The site on this bacterial MoaD/ThiS family protein posed a mixed chemical problem: a binder had to cover the exposed hydrophobic side chains of a sheet and a neighbouring loop while accommodating a rim of basic and hydroxyl-bearing residues. All structures and binding outcomes here were computed predictions, not measurements.

Target sequence: MPLLVKLSTTLRKQVPDYDPNAGLEVEFLPGESAEGLIHRLGLDPARIKIIMVNGRSAALEQGLKDGDRVGLFPPVGGG

Starting binder: GKEEEEEEEEERIIDLLFDFFFEVLDEFEENGDVAAAKIAKRILESIKKRAKSKRIKSFANTFISFLREMLEEAEKEAKQ

Here is the predicted structure of the unmutated complex.
């Protein structure tokens, strides 16, 4: 099953084809970490404040599972 | 079974909270809607207090902390 990724407005600008209502379906790659996913989306892990996996806070090295729901949130005050 | 139903309902609630939180962030990032962010924080605090699910409480708490930092940063920027 694909991963379901949801992004804030700031991060969405860097990810083409994002659907604000449904999020982004991304191919699950066995053995991939949250950091790997972030890189694969073309995002910079240093610009991610909060990673949520299935409603729980996660670290960059967290292993993903088939069908995970991943939310990514940037740092506050990126003016 | 009951565990499966509770887990499914928990996931539905978490999805709704994700959508709610993203809408608040969008309003703040696009329009600087501080009032909406404050209201959202109070709603999440109420959810954290009332929810029985540890996952829902943890979810709410994470976003309460994020909104607090966001509002504090906005106050600093307003003073510059």
């Amino acid at each position: 099953m694909p991963l379901l990724v949801k992004l804030s407005t700031t991060l969405r600008k860097q990810v083409p084809d994002y659907d604000p209502n449904a999020g982004l379906e991304v191919e699950f790659l066995p053995g991939e970490s949250a950091e790997g996913l972030i890189h694969r989306l073309g995002l910079d892990p240093a610009r991610i404040k909060i990673i949520m996996v299935n409603g729980r806070s996660a670290a960059l090295e967290q292993g993903l599972k088939d069908g995970d729901r991943v939310g990514l949130f940037p740092p506050v005050g990126g003016g | 079974g009951k565990e499966e139903e509770e887990e499914e309902e928990e996931e539905r609630i978490i999805d709704l909270l994700f959508d709610f939180f993203f809408e608040v962030l969008d309003e703040f990032e696009e329009n600087g809607d501080v009032a909406a962010a404050k209201i959202a924080k109070r709603i999440l605090e109420s959810i954290k207090k009332r929810a029985k699910s540890k996952r829902i409480k943890s979810f709410a708490n994470t976003f309460i902390s994020f909104l607090r930092e966001m509002l504090e940063e906005a106050e600093k920027e307003a003073k510059q």

The 80-residue minibinder used its first and third helices to cover target I50, M52, F73 and V76, while its acidic residues paired with target K6, R12, K49 and R69. Each variant was built on and compared with the template, the best design up to that point.

The first variant combined F to L at position 22, L to Y at position 25 and E to P at position 73, which made predicted binding no different. On the first helix, the smaller L22 lost target L7, and Y25 exchanged target F73 for S8 and P74. Position 73, on the third helix, had hardly touched the target anyway. The starting design remained the template.

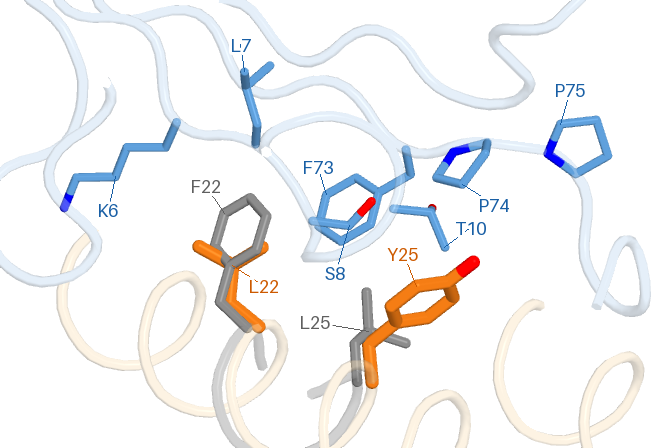
F to L at position 22 and L to Y at position 25 near target S8, F73 and P74, with old side chains gray, new ones orange and target residues blue. Dashes in these pictures mark polar contacts in a single prediction; the discussion ignores those that don't recur across predictions.

Modelled binding after E to D at position 30 and M to L at position 70 was about the same. Either acid only grazed target T9, and leucine rested against target V76 as methionine had, suggesting that both hydrophobic side chains suited that spot. Neither substitution was kept.

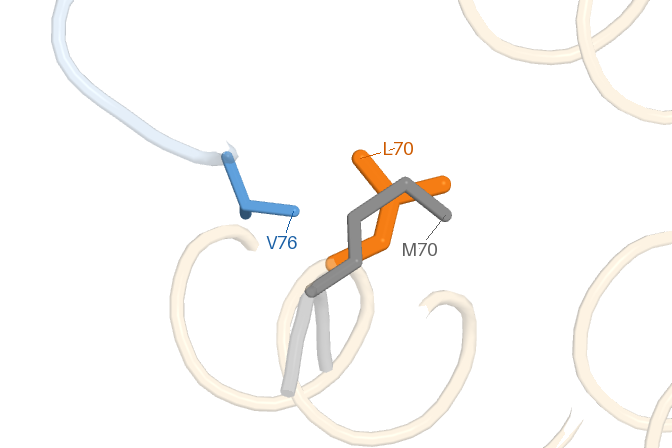
M to L at position 70 beside target V76.

With F to I at position 22 and E to D at position 73, predicted affinity was essentially unchanged, and the template stayed. I22 kept target F73 but lost K6, L7 and S8, so the ring's wider reach appeared dispensable. Binder position 73 remained peripheral.

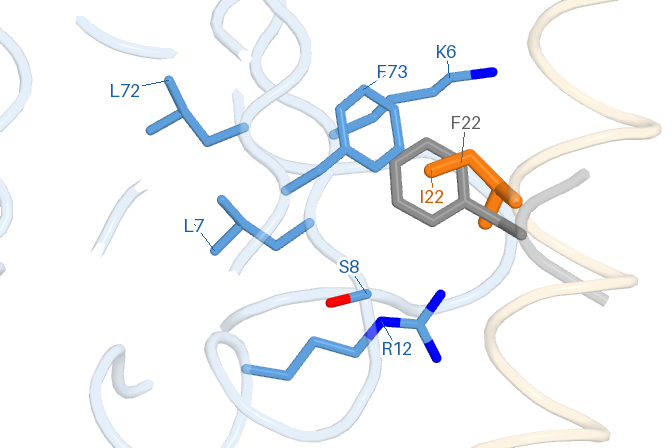
F to I at position 22 near target K6, L7, S8 and F73.

Substituting E to K at position 29, R to H at position 55 and E to L at position 69 made predicted binding weaker. This discarded variant could not be placed reliably on the target. In the template, E29 hydrogen-bonded to target T9 and T10, R55 to the backbone of target N54, and E69 paired with target K49. Losing any of these might have contributed.

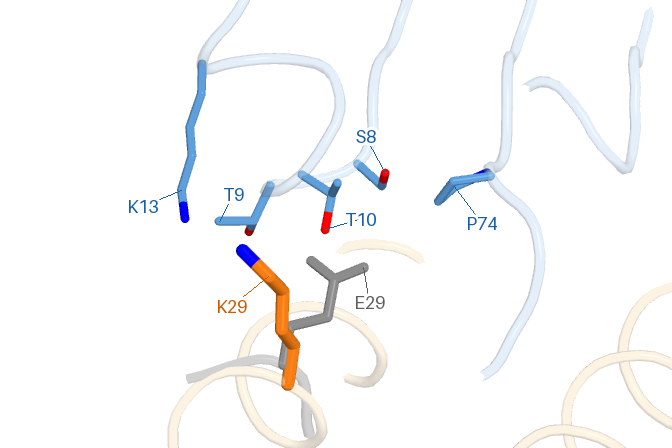
E to K at position 29 near target T9 and T10, with the variant laid onto the template's pose.

Computed binding after I to R at position 14, R to S at position 55 and F to Y at position 66 was stronger. R14, on the first helix, took over the hydrogen bond to the target N54 backbone that R55 had supplied from the third, despite lying near the like-charged target R56. Y66 retained the ring's packing against target I50, F73 and V76 and added a hydrogen bond to the backbone of target P74, which phenylalanine's side chain could not offer. Either new bond may have helped, and all three substitutions entered the template.

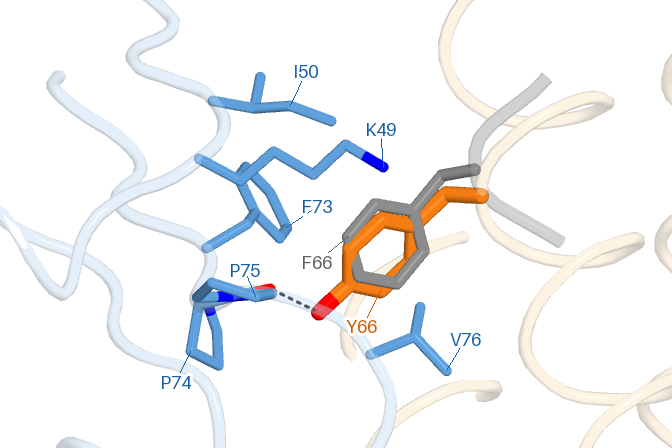
F to Y at position 66 among target I50, F73, P74 and V76.

Predicted affinity after D to N at position 15 improved. This first-helix residue stayed against target R69, trading a salt bridge for a hydrogen bond, and binder E11 gained contact with target N54. A neutral amide may have been easier to shield from water than a carboxylate. N15 was carried forward.

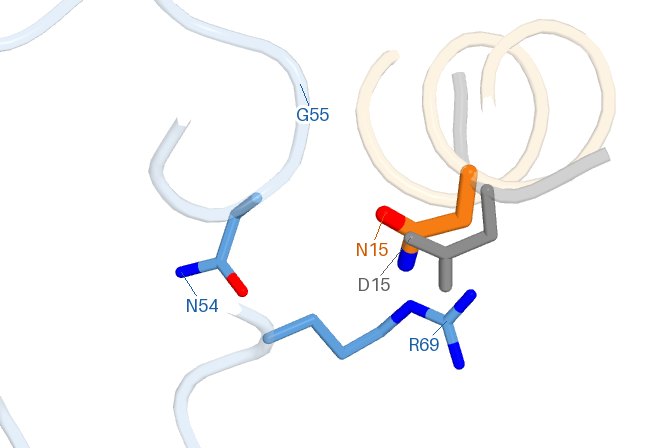
D to N at position 15 near target N54 and R69.

Together, F to I at position 22, E to Y at position 29 and L to F at position 44 made modelled binding weaker. I22 held only target F73, and Y29 gave up the glutamate's hydrogen bonds to target T9 without finding a stable partner. Position 44, on the second helix, lay away from the interface, so any effect there was presumably indirect. The template was retained.

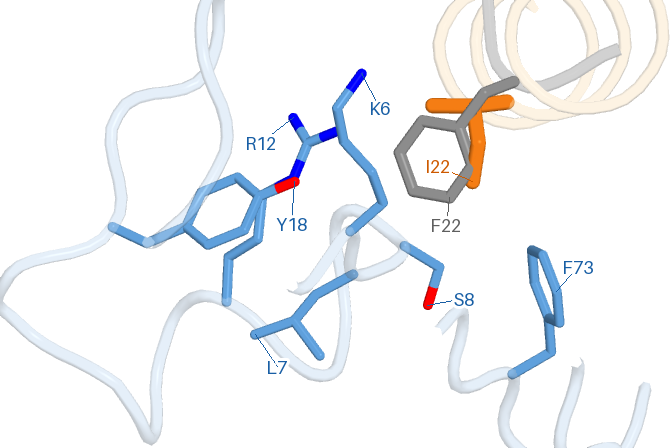
F to I at position 22 beside target K6, S8 and F73.

Binding after E to I at position 10, F to E at position 21 and Y to E at position 66 was predicted to be far weaker. No dependable bound arrangement emerged, and the variant was dropped. Binder E10 had been marginal, but F21 and Y66 had both covered target F73. Placing two carboxylates against that hydrophobic surface was the likeliest cause.

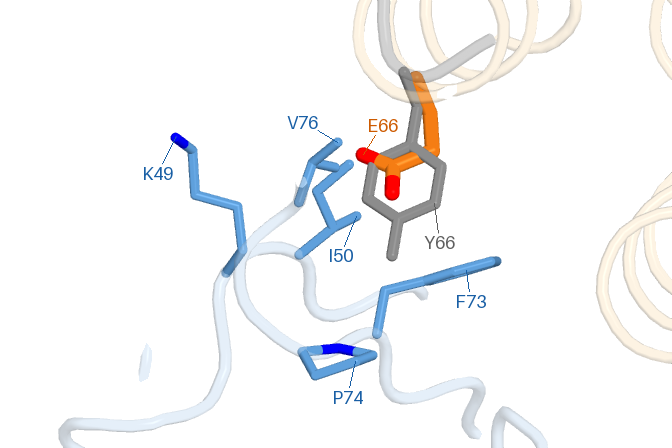
Y to E at position 66 near target I50, F73 and V76.

With F to V at position 18 and F to L at position 22, expected affinity improved, and both were kept. V18 surrendered the ring's packing on target K6, M52, G71 and F73, while L22 lost target L7. Elsewhere, binder T62 reached target M52, F63 reached target I50, and D26 gained a hydrogen bond to target T9, although other contacts disappeared, including the bond from N15 to target R69. Less bulk may have let the helices settle differently, but the contacts did not clearly explain the gain.

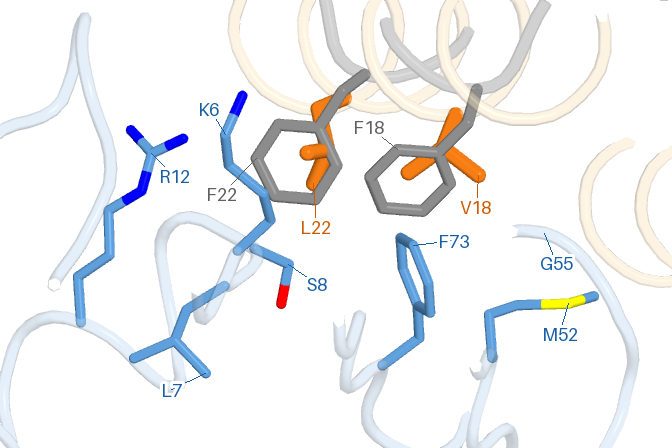
F to V at position 18 and F to L at position 22 near target K6, M52 and F73.

Changing F to M at position 63 and Y to M at position 66 made predicted binding far weaker. F63 had spanned target I50, M52 and F73, whereas M63 made no lasting contact. M66 touched target F73 and V76 but lost I50 and the bond to P74. Flexible chains apparently could not replace this pair of third-helix rings, which stayed in the template.

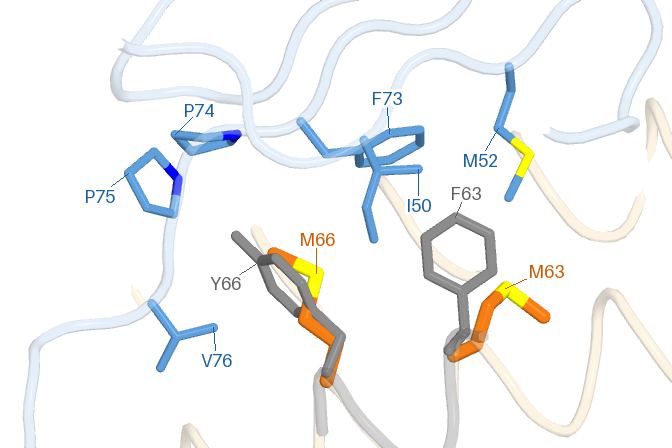
F to M at position 63 and Y to M at position 66 near target I50, M52, F73 and V76.

Computed binding after E to Q at position 29 was about the same. Glutamate had merely rested against target T9 in this template, and glutamine added hydrogen bonds to its side chain and backbone. Such bonds may only have replaced those to water. Q29 was not adopted.

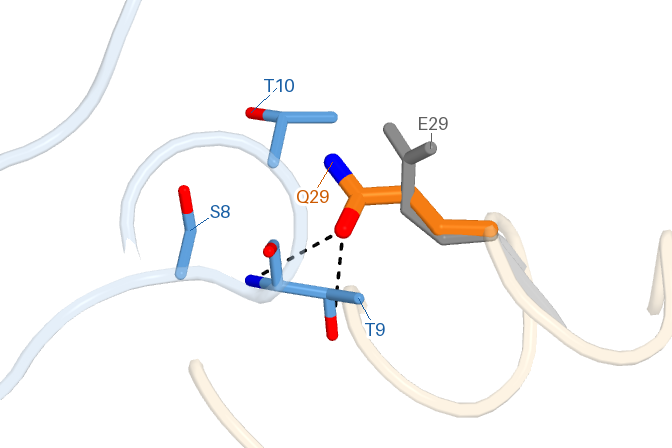
E to Q at position 29 beside target T9 and T10.

Modelled affinity after L to I at position 22 and E to Y at position 29 improved, and both joined the template. I22 exchanged target S8 for L7, and Y29 lay against target T10. Binder L25 gained target S8, while D26 and E30 added hydrogen bonds to target T9, suggesting a closer fit along this edge. I22 and Y29 had fared worse alongside F18 and F44, so their value seemed to depend on the surrounding sequence.

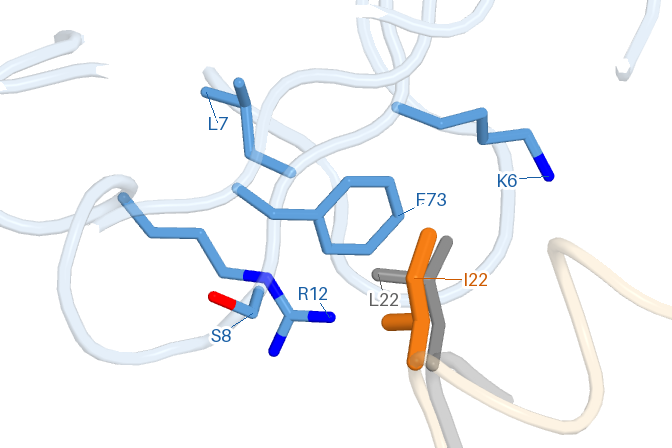
L to I at position 22 near target K6, L7 and F73.

Substituting E to L at position 7, L to A at position 25 and E to D at position 73 made expected binding weaker. Binder position 7 lost its salt bridge with target R56, and A25 no longer reached target S8 or F73. D73 still touched target V76, making the first-helix losses the more plausible explanation. None was kept.

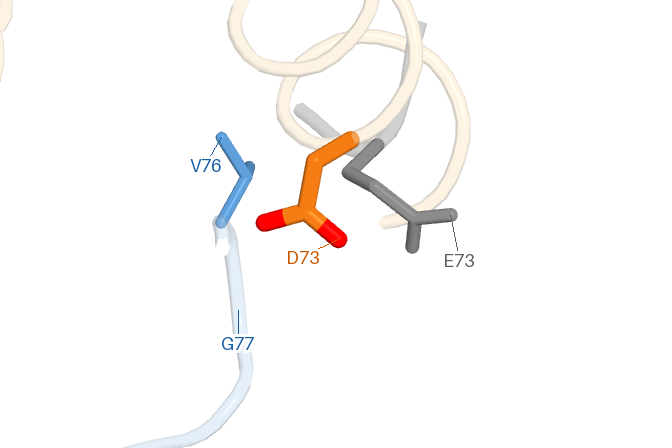
E to D at position 73 beside target V76 and G77.

Predicted binding after N to Q at position 15 and S to Q at position 55 was far weaker, and the template stood. Q15 touched target N54 as well as R69, and Q55, like serine, only brushed target R56. Farther along the first helix, contacts with target L7, S8 and T9 were lost. The longer side chains may have shifted the binder, but their own contacts did not explain so large a drop.

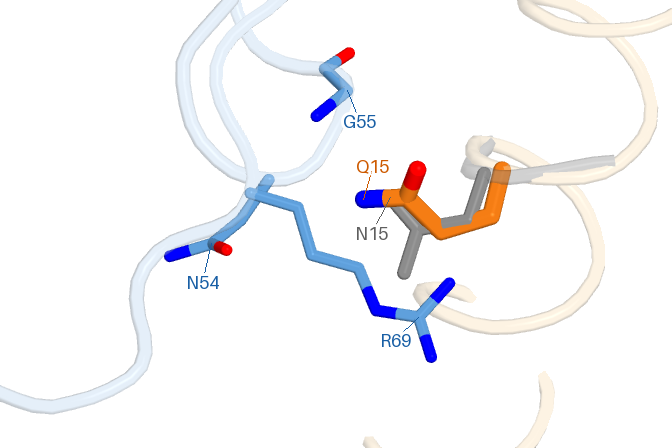
N to Q at position 15 near target N54 and R69.

With E to N at position 11, Y to Q at position 66 and E to H at position 69, computed affinity was sharply reduced. N11 largely withdrew from target N54, while H69 kept target V76. Q66 lost both target I50 and the bond to P74, again pointing to the tyrosine without isolating it. The variant was set aside.

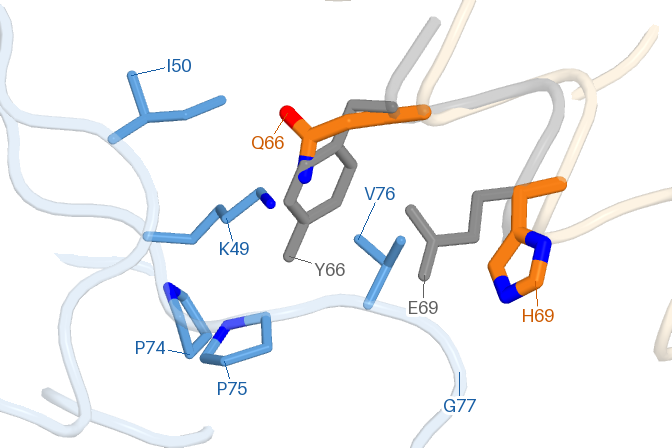
Y to Q at position 66 and E to H at position 69 near target I50, P74 and V76.

Combining N to L at position 15, D to N at position 26 and Y to A at position 29 made predicted binding far weaker. N26 preserved the hydrogen bonds to target T9 but lacked the charge to pair with target R12. A29 touched target T9 instead of T10, L15 lay against target N54 and R69, and binder D19 lost its salt bridge to that arginine. Poorer charge pairing probably contributed, and these substitutions were not kept.

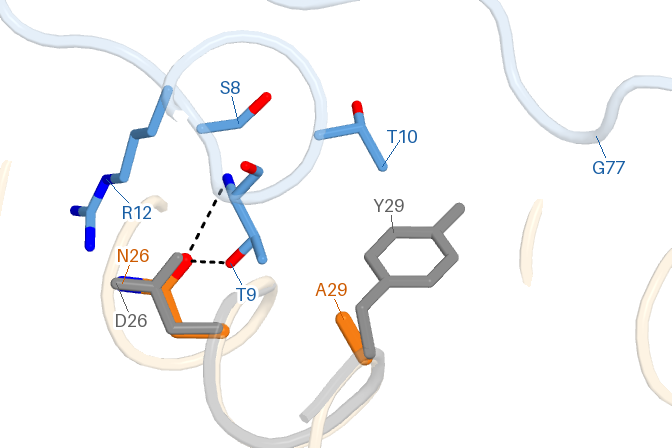
D to N at position 26 and Y to A at position 29 near target T9, T10 and R12.

The best design overall carried R14, N15, V18, I22, Y29, S55 and Y66. It had a confidently modelled interface and was predicted to bind far better than the starting design.

Final binder: GKEEEEEEEEERIRNLLVDFFIEVLDEFYENGDVAAAKIAKRILESIKKRAKSKSIKSFANTFISYLREMLEEAEKEAKQ

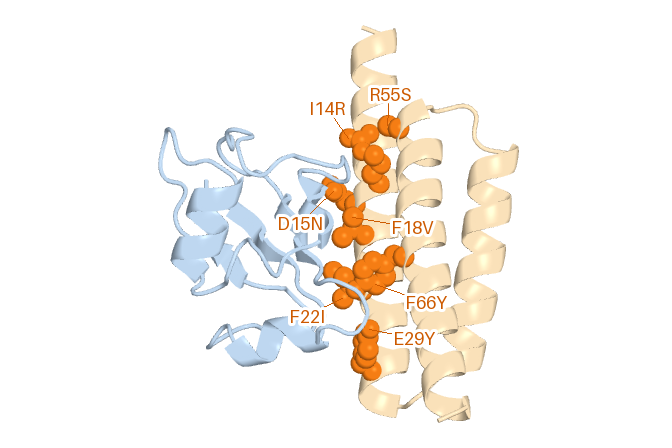
The final complex, with the target pale blue, the binder pale orange and side chains that differ from the start as orange spheres.

The predictions favored a hydrophobic centre built on third-helix rings: F63 across target I50, M52 and F73, and Y66 against target I50 and V76 with a hydrogen bond to the P74 backbone, flanked by binder F59, T62 and M70. On the first helix they favored F21, I22 and L25 around target F73, a small V18 and, in that setting, Y29 against target T10. At the rim, the preferred design placed acids at positions 7, 19 and 26 opposite the target's basic residues, R14 at the target N54 backbone, and a short neutral amide at position 15, the only gain traced to a single substitution. The changes to avoid, each inferred from combined substitutions, were replacing the central rings with charged, polar or flexible chains, trimming L25, removing the acids at positions 7 and 26, and lengthening positions 15 and 55 together.